The target is a putative PIN-family toxin from a toxin-antitoxin system of Candidatus Kerfeldbacteria. The site is mostly helical, with hydrophobic side chains among many acidic ones.

Target sequence: MQRIILDTNVLVDGVQDENSHTYRIISLCIEGRVQAVLSHPIKKENDLLARQLINDEEYLNIIDDYYDSADLIQVKNKTHIIEDDREDDKFIQAALDGNVNVIISSDHHLLDIGEFQNVKIMSPQEYWNYYKSQNGEEHEEWQEWLQGIGIQ

Starting nanobody: QVQLQESGGGLVQAGGSLTLSCAVSGLTFPIILAGWFRQAPGKEREFVAAIIGPRDRTYYTDSVKGRFTISRDNAKNTVFLQMNSLKPEDTAVYYCAASTEYRRFRAREQSGFDYWGQGTQVTVSS

A model of the two together, with the target as the first chain:
């Protein structure tokens, strides 16, 4: 199962738009198809910004479901990788200690890194397209369509 | 092959109670959304109740609130509908529905559900 970290702004913005790629990614985590990873600093930042920026209890309830699905890890790594923005180091540190495959972000400071120590950094749209290509969801939908019109 | 099998339907007098059960088998992923729909003769299938995990939040159509309770037992992959204070207007074929996808905003709609049972008849006599 693929292990991911969501950037805080991606989580907070994406949960509020059910048609977004991020909303679908959050849903995959809640469904148990993808493993969300959190550290205490990341969860603390998520919760702080969610409470500031989200007014609708339904979206906050979805974030609670996301937290329940996440693997909360302890970070031991103190590596500083991002020279320009030390606030983003927590995502890199958690990814390294959490055996994370992908960090999902729309922050250009993170996206400009591209990859570090086999941790890939993707936008929500990039990750959604990657997930679909790896998990054969297009093939399953095609088979259901064929059965519906009587072609096997 | 995912299969949903309803049971517990039958004939009951007005004011009576029934418990519907739905056994779910053949899953690759856990059920996250389950529901009950009903179809009376000559009418369209309508939403009755839904339950969505992981915290088992519930939704009900207005006409059954306070009388019906949806629940589930994840250890047995079973969904229940406890129906109390039954009325002749509750007479219908009841369908169990489920999804492994977290479709919170479509939990009251048929399009939110991927798997369907064959239905069980509930008849409420006056």

Residues are numbered sequentially along each chain, not by an antibody scheme. All structures and outcomes here are predictions, with no measured affinities behind them. Each variant is made from, and compared with, the baseline: the best design so far.

## Positions 29, 32 and 105

What happens when the binder takes Phe29 to Thr, Ile32 to Tyr and Phe105 to Leu? The first two touch target Arg33 and Ile30, respectively, while Phe105 rests against target Glu18, Tyr23, Tyr59 and Ile62.

The variant is predicted to diminish binding greatly. It cannot be placed reliably on the target, so contacts cannot identify the cause.

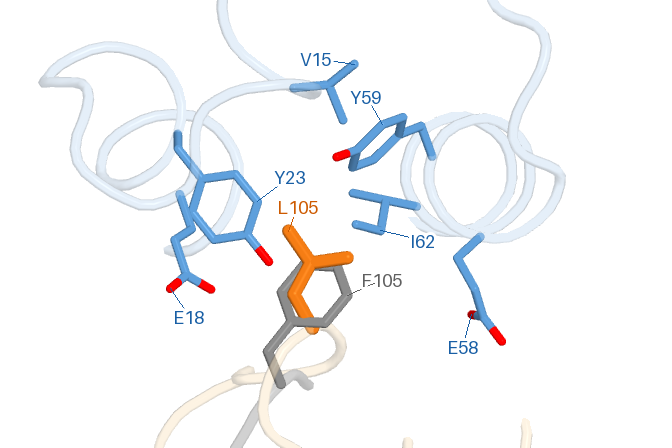
Phe105 to Leu, old side chain gray and new orange, with target residues including Tyr23, Tyr59 and Ile62 in blue. Each close-up shows one of several predicted models, with close polar atoms joined by dashes; only those that persist from model to model count as bonds in the text.

## Position 29

What about Phe29 to Tyr, in the binder's CDR1, where the ring lies against target Arg33?

Predicted binding is essentially unchanged, and the baseline stays. Tyrosine keeps the same contact, so its hydroxyl apparently adds little.

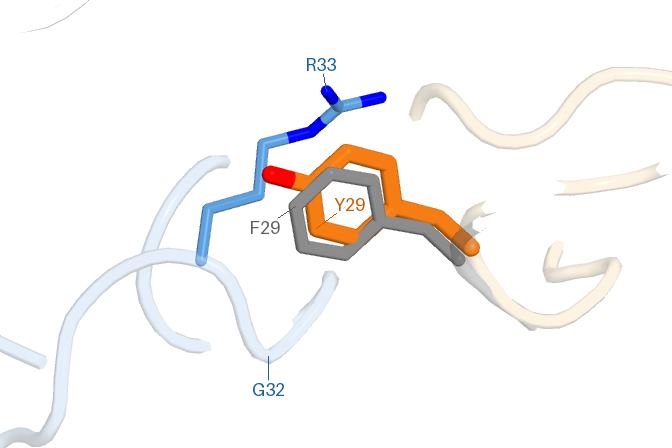
Phe29 to Tyr beside target Gly32 and Arg33.

## Positions 30, 32 and 104

How does the binder fare with Pro30 to Lys, Ile32 to Lys and Arg104 to Gly? Pro30 grazes target Glu31, Ile32 meets target Ile30, and Arg104 touches target Ile62 while forming salt bridges with Glu58 and Asp65.

The modelled interaction gets much weaker, with no dependable bound arrangement. Lost packing and salt bridges may both contribute.

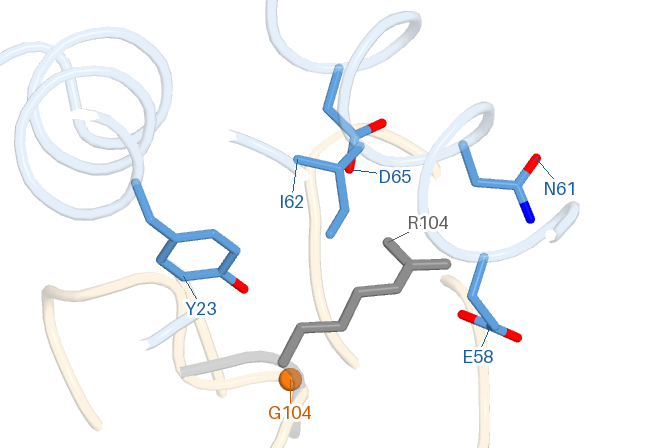
Arg104 to Gly, overlaid on the baseline pose, near target Glu58, Ile62 and Asp65.

## Positions 55 and 102

What follows from Arg55 to Asp with Tyr102 to His? Binder Arg55 forms salt bridges with target Asp64 and Asp68. Binder Tyr102 nestles among target Ser27, Ile30, Glu31, Ile62 and Asp65, hydrogen bonding to Asp65 and, through its backbone, to Glu31.

The predicted effect is strongly negative, and the binder's placement becomes uncertain. Charge repulsion and a smaller ring are plausible causes that this variant cannot separate.

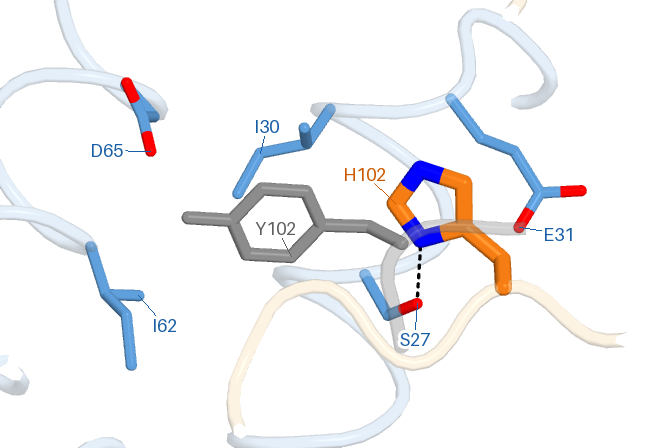
Tyr102 to His among target Ser27, Ile30, Glu31, Ile62 and Asp65.

## Positions 59 and 101

What do Tyr59 to Arg and Glu101 to Gln do? Binder Tyr59 only brushes target Glu58, and binder Glu101 lightly touches target Glu31 and Arg33.

Together they are predicted to boost binding, and both enter the baseline. Arg59 forms a salt bridge with target Glu58 and Gln101 keeps the faint contacts, while binder Thr100 loses a backbone hydrogen bond to target Arg33. Both mutations make the binder's net charge more positive, which probably suits this acidic surface.

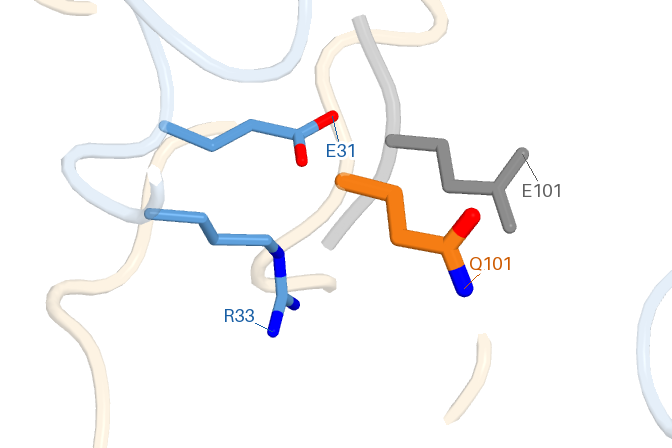
Glu101 to Gln near target Glu31 and Arg33.

## Position 55

What is the effect of Arg55 to Pro in CDR2, where the binder's arginine pairs with target Asp64 and Asp68?

The modelled interaction gets far weaker, and no trustworthy pose emerges. Proline cannot form salt bridges and may also distort the loop.

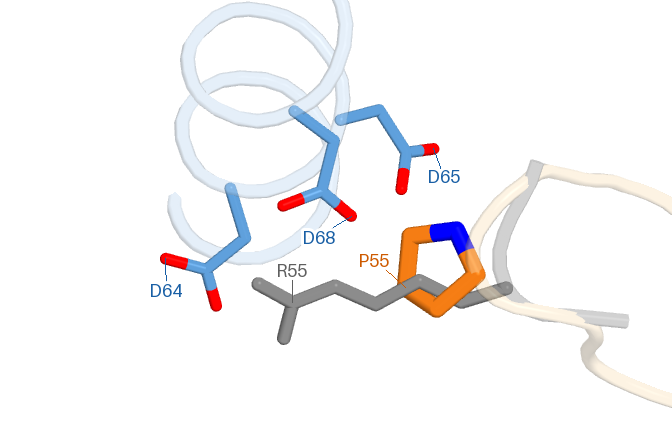
Arg55 to Pro, overlaid on the baseline pose, near target Asp64, Asp65 and Asp68.

## Position 57

And Arg57 to Thr? This binder arginine touches target Asn61 and forms a salt bridge with Asp65.

The predicted effect is positive, so Thr57 is carried forward. It makes no lasting contact itself, but binder Arg55 trades its salt bridges with target Asp64 and Asp68 for one with Asp65, and hydrogen bonds to the Asn61 backbone. Binder Pro54 gains packing against target Asp68. The benefit may come from these neighbours settling differently.

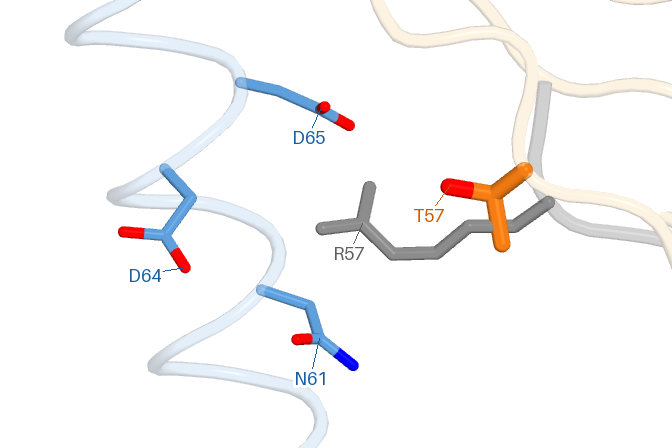
Arg57 to Thr near target Asn61, Asp64 and Asp65.

## Positions 30, 101 and 104

What comes of Pro30 to Arg, Gln101 to Arg and Arg104 to Tyr? In this baseline, binder Pro30 skims target Glu31, Gln101 leans on target Trp145, and Arg104 still engages target Glu58, Ile62 and Asp65.

The modelled interaction gets stronger, and all three join the baseline. Arg30 hydrogen bonds to the backbone of target Ile30. Arg101 forms salt bridges with target Glu31, Glu138 and Glu141, probably outweighing repulsion from nearby Arg24 and Arg33. Tyr104 packs against target Glu58 and Ile62 and hydrogen bonds to Glu58 and Asn61. No single mutation can take the credit.

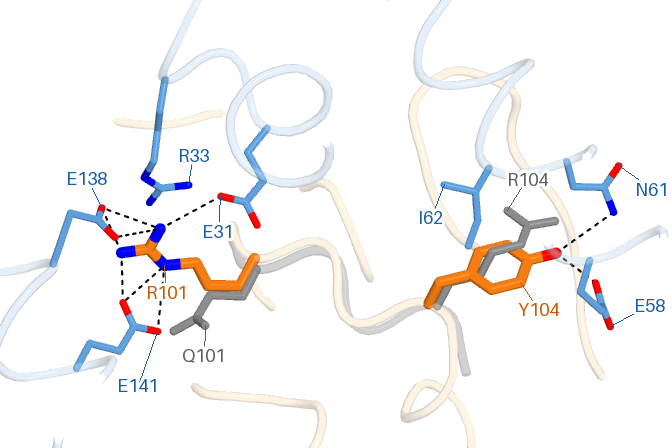
Gln101 to Arg and Arg104 to Tyr with target Glu31, Glu58, Asn61, Glu138 and Glu141.

## Leucine at 102

What does Tyr102 to Leu do in CDR3, where the binder's ring spans from target Ser27, Ile30 and Glu31 to Ile62 and Asp65?

It is predicted to diminish binding sharply. Leucine keeps the first three contacts but loses Ile62 and Asp65, including the hydrogen bond to the latter. It seems too short to bridge the two helices.

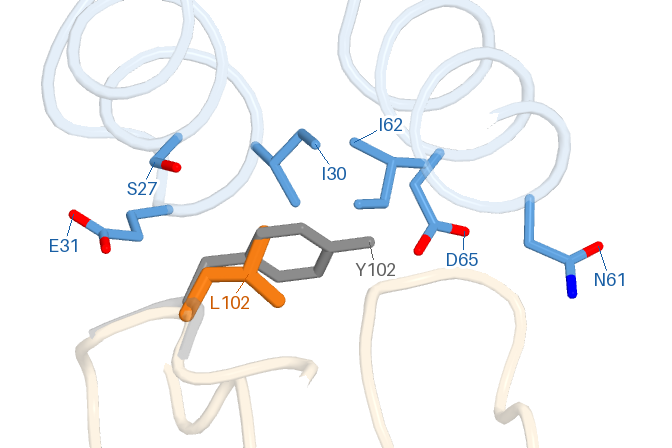
Tyr102 to Leu among target Ser27, Ile30, Glu31, Ile62 and Asp65.

## Methionine at 102

How does Tyr102 to Met fare among those same target residues?

The predicted effect is negative, though milder than with leucine. Methionine keeps target Ser27, Ile30, Glu31 and Ile62 and adds Tyr23, but misses Asp65. Binder Tyr104 shifts its hydrogen bonding from target Glu58 and Asn61 to Asp65. Longer reach apparently replaces only part of what tyrosine offers.

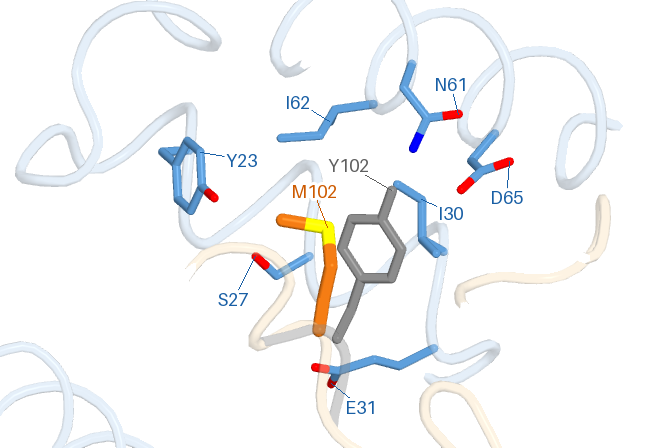
Tyr102 to Met with target Tyr23, Ile30, Ile62 and Asp65.

## Positions 29, 30 and 105

What if the binder carries Phe29 to His, Arg30 to Val and Phe105 to Val? Phe29 touches target Arg33, Arg30 bonds to the target's Ile30 backbone, and Phe105 covers target Glu18, Tyr23, Glu58, Tyr59 and Ile62.

The modelled interaction gets weaker. His29 adds a hydrogen bond to target Arg33, but Val30 has no stable contact and Val105 reaches only target Glu18. The losses likely outweigh the gain.

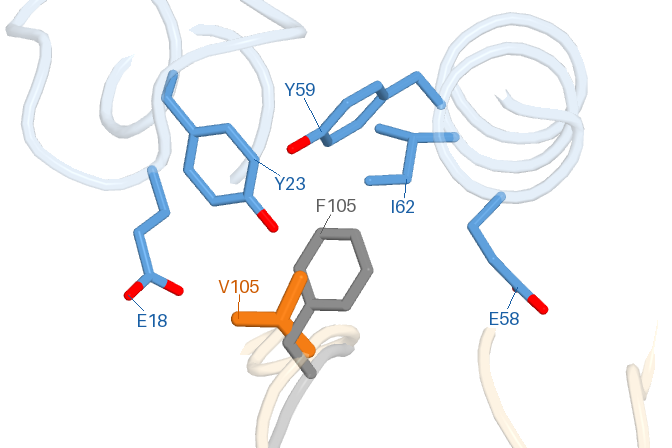
Phe105 to Val facing target Glu18, Tyr23, Glu58, Tyr59 and Ile62.

## Positions 101 and 104

How do Arg101 to His and Tyr104 to Leu play out? Binder Arg101 pairs with target Glu31, Glu138 and Glu141, and binder Tyr104 hydrogen bonds to target Glu58 and Asn61.

The pair is predicted to diminish binding. His101 rests against target Glu31 and His139, and Leu104 against target Glu58 and Ile62. The salt bridges and hydrogen bonds vanish, suggesting that packing alone does not compensate.

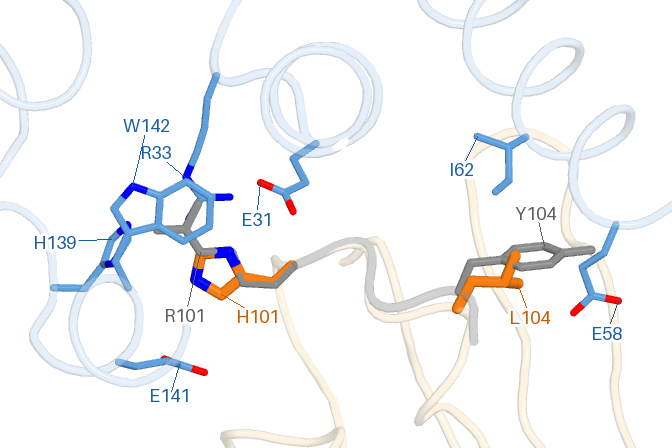
Arg101 to His and Tyr104 to Leu with target Glu31, Glu58, Ile62 and His139.

## Positions 55, 59 and 102

Where do Arg55 to Lys, Arg59 to Gln and Tyr102 to Leu lead? The binder's arginines pair with target Asp65 and Glu58, respectively, and Tyr102 bridges the two helices.

The predicted effect is strongly negative. Lys55 forms its salt bridge with target Asp68, Gln59 holds no steady contact, and Leu102 again misses target Ile62 and Asp65. Leu102 alone is very costly, so the others' share is unclear.

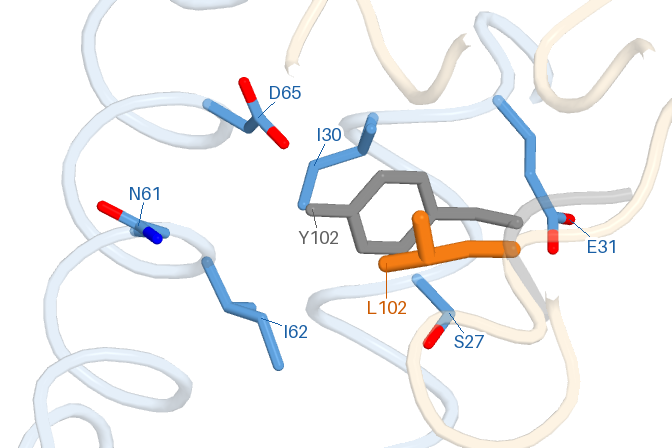
Tyr102 to Leu in this variant, with target Ile30, Glu31, Ile62 and Asp65.

## Position 53

What about Gly53 to Asn, where the binder's CDR2 just grazes target Asp65?

The modelled interaction gets much weaker, leaving no reliable placement. That faint contact does not explain the drop; the loop may need glycine's small size or backbone freedom.

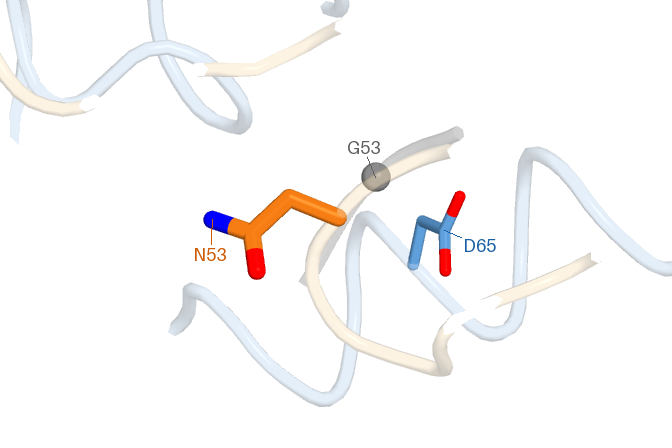
Gly53 to Asn, overlaid on the baseline pose, beside target Asp65.

## Positions 59, 104 and 105

What results from Arg59 to Lys, Tyr104 to Phe and Phe105 to Gln? Binder Arg59 pairs with target Glu58, Tyr104 bonds to target Glu58 and Asn61, and Phe105 covers the patch around target Tyr23.

This combination is predicted to diminish binding. Lys59 keeps the salt bridge, Phe104 keeps the packing without the hydrogen bonds, and Gln105 hardly meets the patch. The missing hydroxyl at 104 and ring at 105 are both plausible causes.

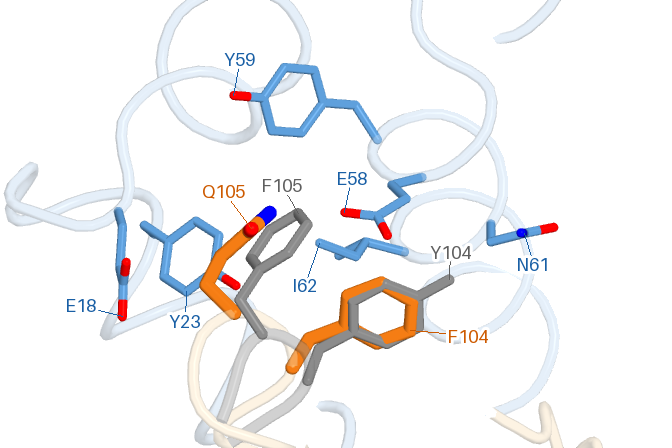
Tyr104 to Phe and Phe105 to Gln with target Tyr23, Glu58, Tyr59, Asn61 and Ile62.

## The resulting design

The best design carries Pro30 to Arg, Arg57 to Thr, Tyr59 to Arg, Glu101 to Arg (by way of Gln) and Arg104 to Tyr. Its modelled interaction is far stronger than the starting nanobody's.

Final sequence: QVQLQESGGGLVQAGGSLTLSCAVSGLTFRIILAGWFRQAPGKEREFVAAIIGPRDTTRYTDSVKGRFTISRDNAKNTVFLQMNSLKPEDTAVYYCAASTRYRYFRAREQSGFDYWGQGTQVTVSS

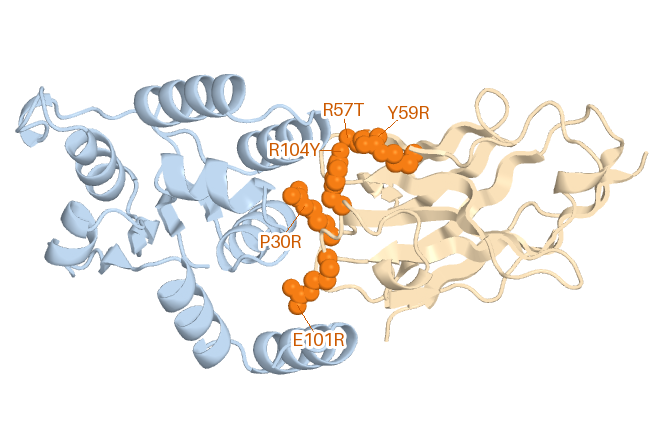
The final complex, target pale blue and binder pale orange, with side chains that differ from the start as orange spheres.

What does this target want from a binder? The predictions favor an aromatic core in CDR3: Tyr102 spanning two helices and bonding to target Asp65, Tyr104 combining packing with hydrogen bonds, and Phe105 covering target Tyr23, Tyr59 and Ile62. Around it, they favor positive side chains at binder positions 55, 59 and 101, facing acidic residues, and a hydrogen bond donor at 30. Support for Tyr102 and Arg55 comes from single mutations; the rest relies on combinations.

Placement of charge seems to matter, since threonine outperforms arginine at binder position 57. The predictions argue against leucine or methionine at 102, proline at 55, asparagine at 53 and, less certainly, giving up the rings at 104 and 105.